Supplementary Note: Sequence changes in a designed minibinder against 4-carboxymuconolactone decarboxylase

The target is 4-carboxymuconolactone decarboxylase.

Target sequence: MADHIDKNERFEQGMKTRRSVLGDAHVDRAQTMTSGFDQPFQQLITEAAWGTVWSGNHWTKRERSMVTIALLAALGQDEELAMHVRATANTGATEADIREALLHVAIYAGVPAANHAFKIAKLALASMKADSSPDNSGTNNSGDGEESWLGKSEQRG
Starting binder sequence: MSFIELFLEAVGDVDDLTPEDARAFASIMKLYYSEKQRAAIASEFAYFFDGPNAEELEEKLFSQMENPGYLEEFKEILRVLKEELAEQ

In silico complex, binder last:
């Protein structure tokens, strides 16, 4: 089935899936950083990672998050780990799911890797709580800079 | 809440933070904070460390730490984080 999908259709499906997992704000920022130098790489990962692997139907997005988090933690990929911890808001993996995935990392990849990954996950989870405040619900690219929890300290005292 | 308060809530109970952790935190934060927001955070650091109420602010913030014996290490982590966020 997937082998018969037009390359453009796979890319379009990949972009839909990517946005559903990482969020539109994230994808929009990532697109502004793509250049002619890395465009073929970005197309490849959109088609393969998002259009094929994440678009499959056997696992839910929640299950895919747990596997992805465990792999990134084991490999020490801090930025990607934080990104996928935050993505759990969209995929449905819970804090308990993240904890259990990192416990698996402790057993199969090592306690130091897991300990480090827990520190990263705690920061990422806290940043999600900050984003749920009314004036920072994922639209932080505004130019006016009147964020209630960011900006000047004690903006409302 | 301020960024320093958010950071304290997130990892204030971690008593083995290292400068390498602060560098990792900075890399992650650059993914989510614009240059404008990072400049606002830098202003918060200046207010916290160099402002007229720095001692009062420090006491207020760190009185809520679960392990105040790590106050000086935590301040050093904040200093490293400040430097990393300002670099790019």
């Amino acid at each position: 089935m997937a082998d018969h999908i037009d390359k453009n259709e796979r890319f379009e499906q990949g972009m839909k899936t990517r946005r559903s997992v990482l969020g539109d704000a994230h994808v929009d920022r990532a697109q502004t950083m793509t250049s002619g130098f890395d465009q073929p790489f970005q197309q490849l990962i959109t088609e393969a990672a998002w259009g094929t692997v994440w678009s499959g139907n056997h696992w839910t997005k929640r299950e895919r998050s747990m596997v992805t988090i465990a792999l990134l933690a084991a490999l020490g990929q801090d930025e990607e780990l934080a990104m996928h911890v935050r993505a759990t808001a969209n995929t449905g993996a819970t804090e308990a799911d993240i904890r259990e995935a990192l416990l698996h990392v402790a057993i199969y990849a090592g306690v130091p890797a897991a300990n480090h990954a827990f520190k990263i996950a705690k920061l990422a989870l806290a940043s999600m709580k900050a984003d749920s405040s009314p004036d920072n619900s994922g639209t932080n690219n505004s130019g006016d800079g009147e964020e209630s929890w960011l900006g000047k300290s004690e903006q409302r005292g | 809440m301020s960024f320093i308060e958010l950071f304290l809530e997130a990892v204030g109970d971690v008593d083995d933070l290292t400068p390498e952790d602060a560098r990792a935190f900075a890399s992650i934060m650059k993914l989510y904070y614009s240059e404008k927001q990072r400049a606002a955070i830098a202003s918060e650091f200046a207010y916290f460390f160099d402002g007229p109420n720095a001692e009062e602010l420090e006491e207020k913030l760190f009185s809520q730490m679960e392990n105040p014996g790590y106050l000086e290490e935590f301040k050093e982590i904040l200093r490293v984080l400040k430097e990393e966020l300002a670099e790019q």

All structures and binding effects described here are computed predictions, and none has been measured.

The first variant, A10D, replaces a small residue in the binder's first helix with an acidic one, and it is predicted to impair binding. Ala10 lies lightly against the target's Lys122 and Ala126. With Asp10 the model settles on no reliable placement, so the new side chain's contacts cannot be read. A likely reason is that a charged group is poorly suited to a spot beside Ala126, even with a lysine nearby. The starting design is kept.

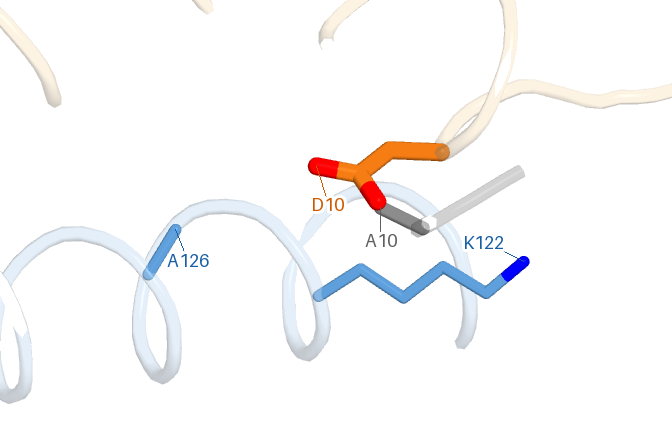
Close-up of A10D in the binder, with the old side chain gray, the new one orange, and the target's Lys122 and Ala126 blue. Only one of the repeated predictions is pictured each time, with dashes for its possible hydrogen bonds; the discussion ignores those that don't recur across predictions.

In the next variant, A24D, the replacement falls in the binder's second helix; it is predicted to destabilize the complex. Ala24 makes only slight contact with the target's Asp78 and Ile120. Once again the altered binder has no dependable modelled position. Asp24 would bring a negative charge towards Asp78, where a small neutral side chain had been, and this probably counts against it. The starting design still stands.

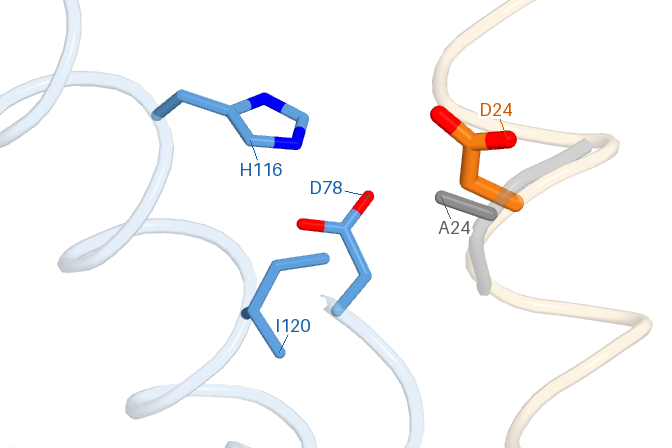
Close-up of A24D in the binder, with the target's Asp78, His116 and Ile120.

Y32F/L57Y combines a replacement in the second helix with one in the fourth, and together they are predicted to be advantageous. Tyr32 rests against the target's Met83 and Arg86; Phe32 keeps both neighbors and adds Ala82, while the binder shifts slightly in its modelled position. Residue 57 has no steady contact with the target as either Leu or Tyr. Losing a hydroxyl may suit the largely apolar surroundings of residue 32, but the two replacements are not separated, so neither can be credited alone. Both are carried forward.

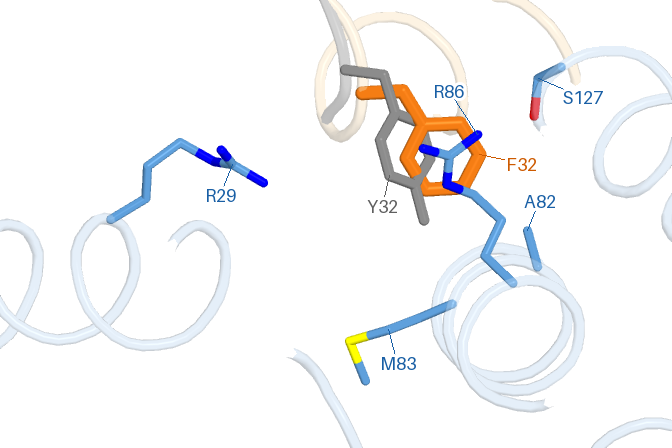
Close-up of Y32F in the binder, with the target's Arg29, Ala82, Met83, Arg86 and Ser127.

D16Q is predicted to be severely damaging. In the best design so far, Asp16, in the loop after the first helix, hydrogen-bonds to the target's Asn115 and forms a salt bridge with Lys119, which its backbone also contacts through a hydrogen bond. The Gln16 variant has no trustworthy modelled placement. Gln is polar and similar in reach but carries no charge, so the loss of the ionic partner for Lys119 is the probable cause. Asp16 stays.

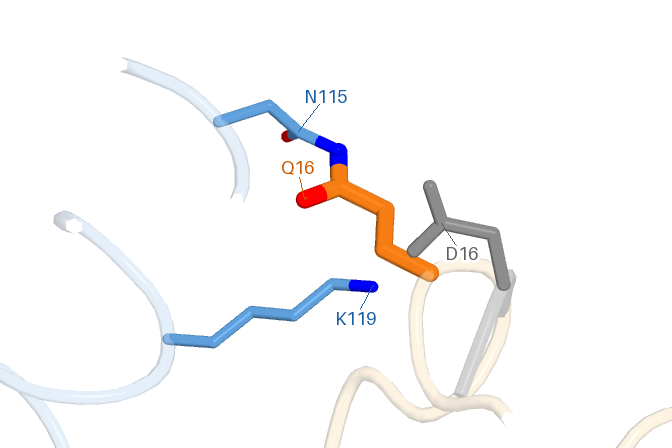
Close-up of D16Q, the variant laid onto the earlier design's pose, with the target's Asn115 and Lys119.

Replacing Ser27 with arginine, S27R, is predicted to improve binding. Ser27, in the second helix, hydrogen-bonds to the target's Glu79 and sits against it. Arg27 keeps that neighbor and forms salt bridges with both Asp78 and Glu79, with some shift of the binder. Because this replacement is made alone, the predicted gain belongs to it, and the likely reason is simple: a positive charge now faces two negative ones. Arg27 joins Phe32 and Tyr57 in the best design so far.

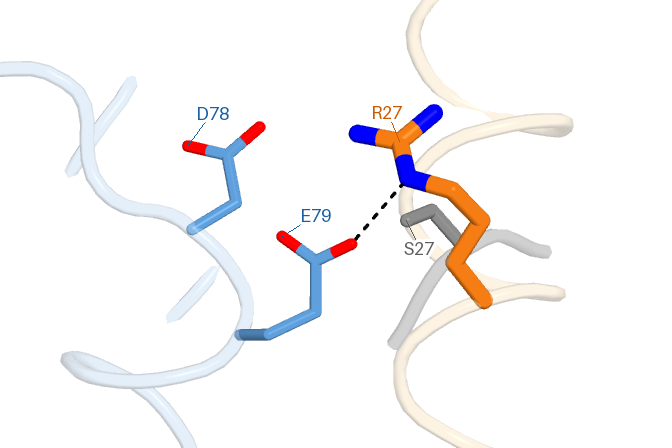
Close-up of S27R in the binder, with the target's Asp78 and Glu79.

L31V/Q37H trims a side chain in the second helix and places histidine in the third. The pair is predicted to impair binding. Val31 still touches the target's Glu79, as Leu31 does, and its backbone gains a hydrogen bond to Arg29. His37 hydrogen-bonds to Glu146 and lies against Glu146 and Leu150, where Gln37 has no steady partner. The contacts therefore increase while the prediction worsens, and they do not explain the result. Leu31 and Gln37 remain.

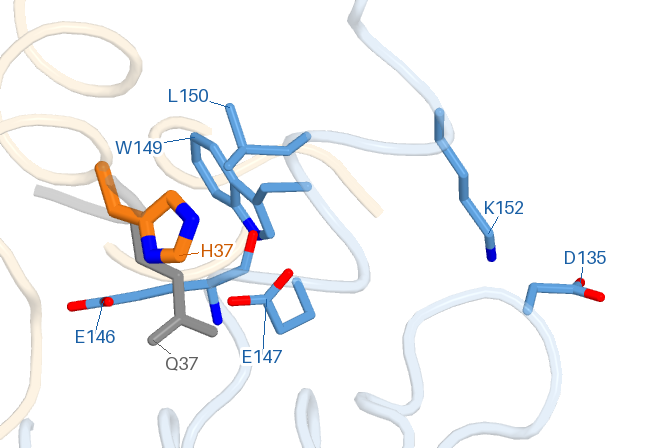
Close-up of Q37H in the binder, with the target's Asp135, Glu146, Glu147, Trp149, Leu150 and Lys152.

A10D is now made again, this time alongside Phe32, Tyr57 and Arg27, and it is predicted to be strongly damaging. Here the model does place the side chain: Asp10 forms a salt bridge with the target's Lys129, whereas Ala10 only grazes Lys122 and Ala126. The binder shifts as well. The new ionic contact evidently does not make up for the change, perhaps because the carboxylate must still sit close to apolar surface. Ala10 is retained.

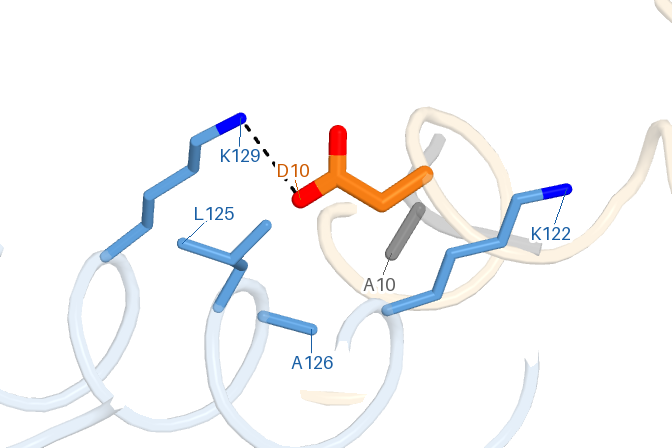
Close-up of A10D, the old binder laid onto the new pose, with the target's Lys122, Leu125, Ala126 and Lys129.

L17T/Y33N shortens two side chains in loops at either end of the second helix, and a large loss of binding is predicted. Leu17 rests on the target's Lys119, but Thr17 makes no steady contact. Tyr33 lies against Ser127, while Asn33 hydrogen-bonds to that residue's backbone instead. Elsewhere, Phe25 gains Ala126 and Ser127, but Leu6 loses Ala130 and Val11 and Asp13 lose Lys122. The reduced apolar bulk may contribute, though the share of each replacement is unknown. Neither is kept.

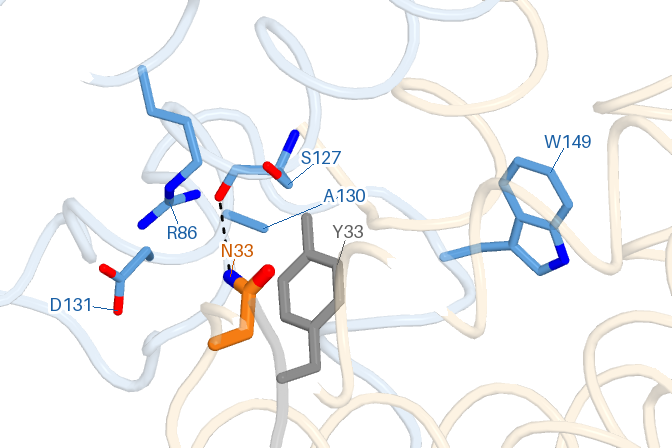
Close-up of Y33N in the binder, with the target's Arg86, Ser127, Ala130, Asp131 and Trp149.

With D13E/Y33W, one acid replaces another and one aromatic ring replaces another, yet the complex is predicted to be greatly destabilized. Asp13 pairs with the target's Lys122, while the longer Glu13 has no steady partner. Trp33 touches Ser127 just as Tyr33 does. The binder moves, and Arg27 and Ile28 both lose Asp78. Extra length at position 13 or extra bulk at position 33 could upset the fit, but the pair cannot show which matters. The best design so far is unchanged.

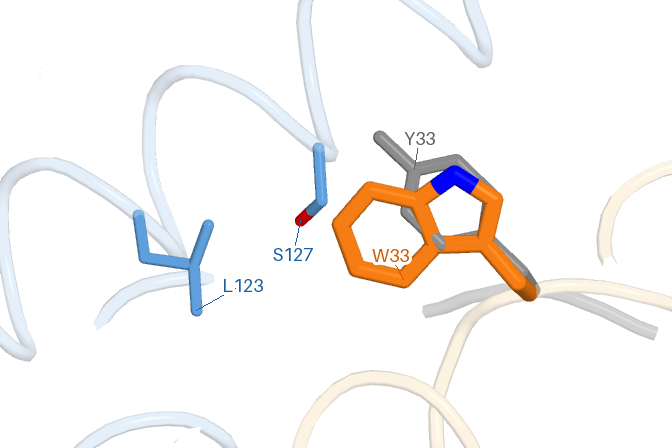
Close-up of Y33W, the old binder laid onto the new pose, with the target's Leu123 and Ser127.

A24L/Q37N is predicted to be damaging. Leu24 lies more fully against the target's Asp78 and Ile120 than Ala24 does, and residue 37 has no steady contact as either Gln or Asn. The larger contact at position 24 comes with losses around it: Phe25 leaves Ile120, and both Arg27 and Ile28 leave Asp78. Leu24 may simply be too large and push its neighbors away, although Asn37 is changed at the same time. Ala24 and Gln37 stay.

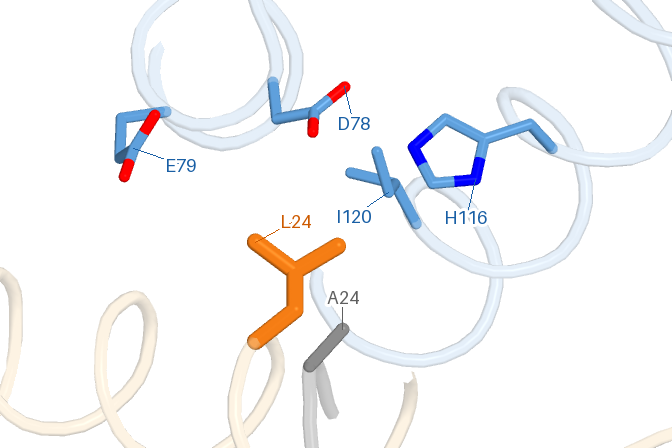
Close-up of A24L in the binder, with the target's Asp78, Glu79, His116 and Ile120.

L6I/D13A is predicted to be tolerated, with binding about the same as before. Leu6, in the first helix, touches the target's Ala130; Ile6 touches Ala126, Lys129 and Ala130. Ala13 gives up the salt bridge that Asp13 makes with Lys122. After a shift, Phe3 reaches Ala130, Met29 reaches Leu123 and Tyr33 hydrogen-bonds to Asp131. These gains may offset the lost charge pair, but the contributions cannot be divided. With no clear gain, the pair is not adopted.

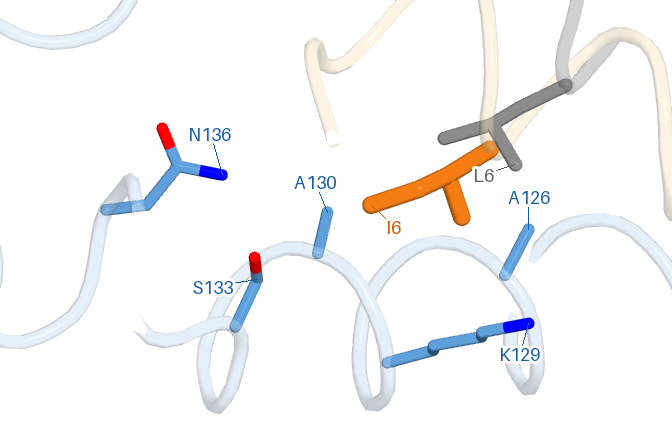
Close-up of L6I in the binder, with the target's Ala126, Lys129, Ala130, Ser133 and Asn136.

L6A, made alone, is predicted to stabilize the complex. Leu6 sits against the target's Ala130, whereas the much smaller Ala6 meets both Ala126 and Ala130. As the binder shifts, Met1 comes to rest on Lys129 and its backbone hydrogen-bonds to Ser133, while Phe3 reaches Ser127. A plausible reading is that a smaller side chain lets the start of the helix lie closer to the target. Ala6 is carried forward.

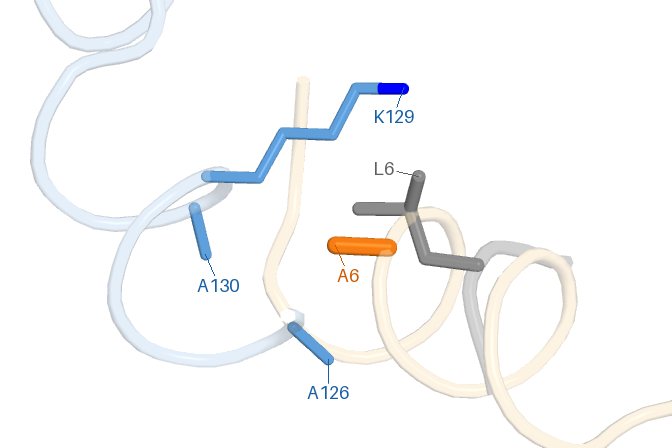
Close-up of L6A in the binder, with the target's Ala126, Lys129 and Ala130.

F7K/I28Y is predicted to be severely damaging. Phe7 covers the target's Leu123, and Ile28 touches Asp78, Glu79, Ala82, Ile120 and Leu123. No reliable arrangement is modelled for the variant. Lys7 would set a charge against an apolar leucine, and Tyr28 would add bulk and a hydroxyl to a well-filled site. Either could be responsible, so the blame stays shared. Phe7 and Ile28 are kept.

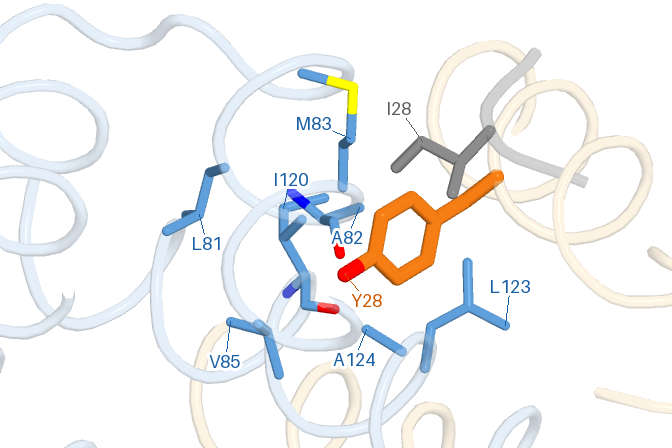
Close-up of I28Y, the variant laid onto the earlier design's pose, with the target's Leu81, Ala82, Met83, Val85, Ile120, Leu123 and Ala124.

A10D returns once more, now with Ala6 in place, and again a large loss of binding is predicted. Ala10 touches the target's Lys122 and Ala126; Asp10 keeps only Ala126. The contacts of Met1 with Lys129 and Ser133 disappear, as does that of Phe3 with Ser127. The acid seems not to pay for its place beside Ala126, in keeping with its earlier trials. Ala10 remains.

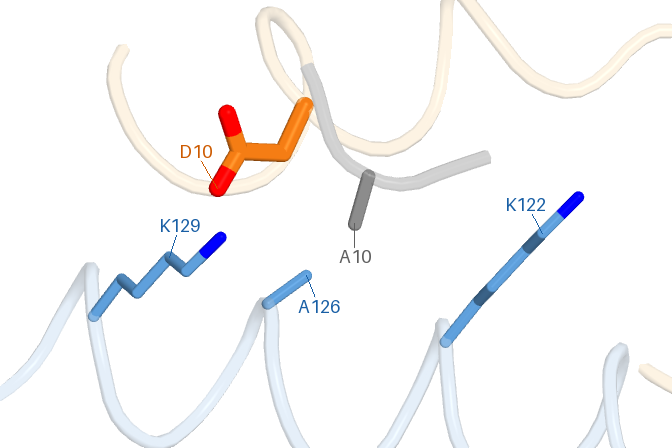
Close-up of A10D in the binder carrying Ala6, with the target's Lys122, Ala126 and Lys129.

F3T is predicted to be strongly damaging. Phe3, near the start of the first helix, covers the target's Ser127 and Ala130, while Thr3 keeps only a faint touch on Ala130. Other contacts go too: Met1 with Lys129, Ala6 with Ala126 and Ala10 with Lys122. The loss of a large aromatic side chain, which appears to help hold this end of the helix in place, is the likely reason. Phe3 is retained.

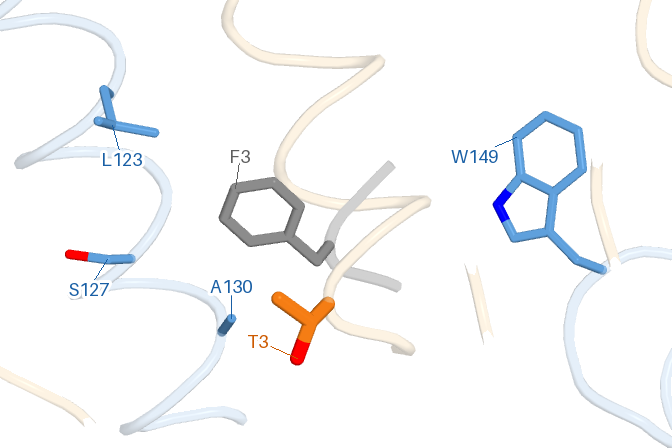
Close-up of F3T in the binder, with the target's Leu123, Ser127, Ala130 and Trp149.

L8I/N53D changes one residue in the first helix and one in a distant loop, and it is predicted to be advantageous. Neither position has a steady contact with the target before or after, so the interface does not explain the gain. An effect within the binder itself is possible but not shown, and the two replacements are not separated. Both are carried forward.

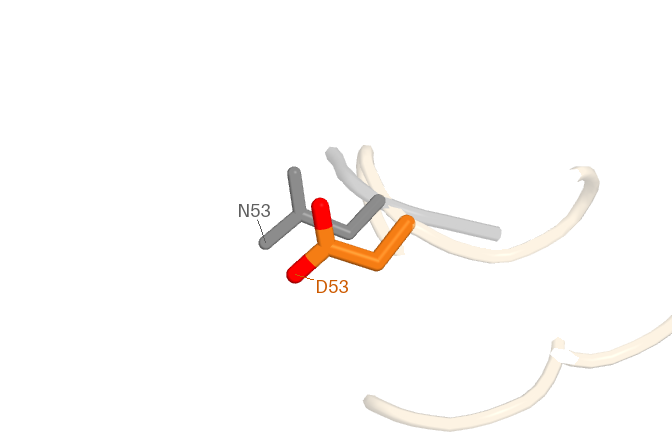
Close-up of N53D, the old binder laid onto the new pose, with no target residue close enough to be drawn.

This last variant is the best design overall, and its predicted binding is far better than that of the starting design. It carries L6A, L8I, S27R, Y32F, N53D and L57Y.

Final binder sequence: MSFIEAFIEAVGDVDDLTPEDARAFARIMKLFYSEKQRAAIASEFAYFFDGPDAEEYEEKLFSQMENPGYLEEFKEILRVLKEELAEQ

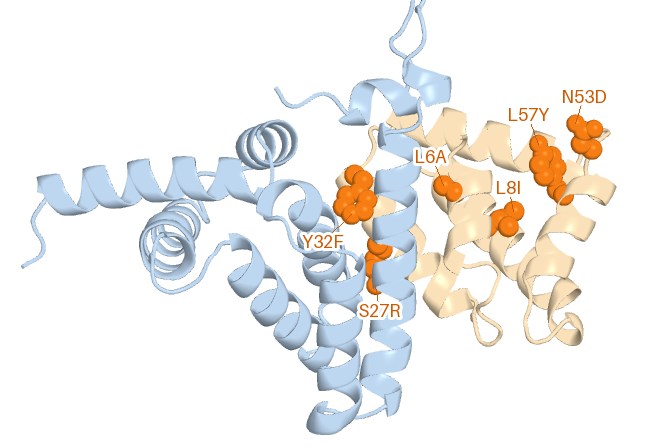
The whole final complex, with the target pale blue, the binder pale orange, and the side chains that differ from the start shown as orange spheres.

Taken together, the predictions favor a binder that matches three features of this target. Its lysines call for acids in the right places: Asp16 against Lys119 has the clearest support, whereas Asp13 against Lys122 is less certain, since D13A is tolerated alongside L6I. Its acidic pair, Asp78 and Glu79, favors a basic residue, as Arg27 shows. Its apolar surface around Ala126 and Ala130 favors a large aromatic at position 3 but small side chains at positions 6 and 10. Phe7 and Ile28, which cover Leu123 and its surroundings, are best left apolar, though they are tested only together. Phe32 appears favorable beside Met83, with the same caution. Position 24 seems to want a small neutral residue, and Leu17 and Tyr33 are safest unchanged, though their variants are all paired. What to avoid is an acid at position 10, even where it can reach a lysine, and any assumption that more contacts mean stronger predicted binding.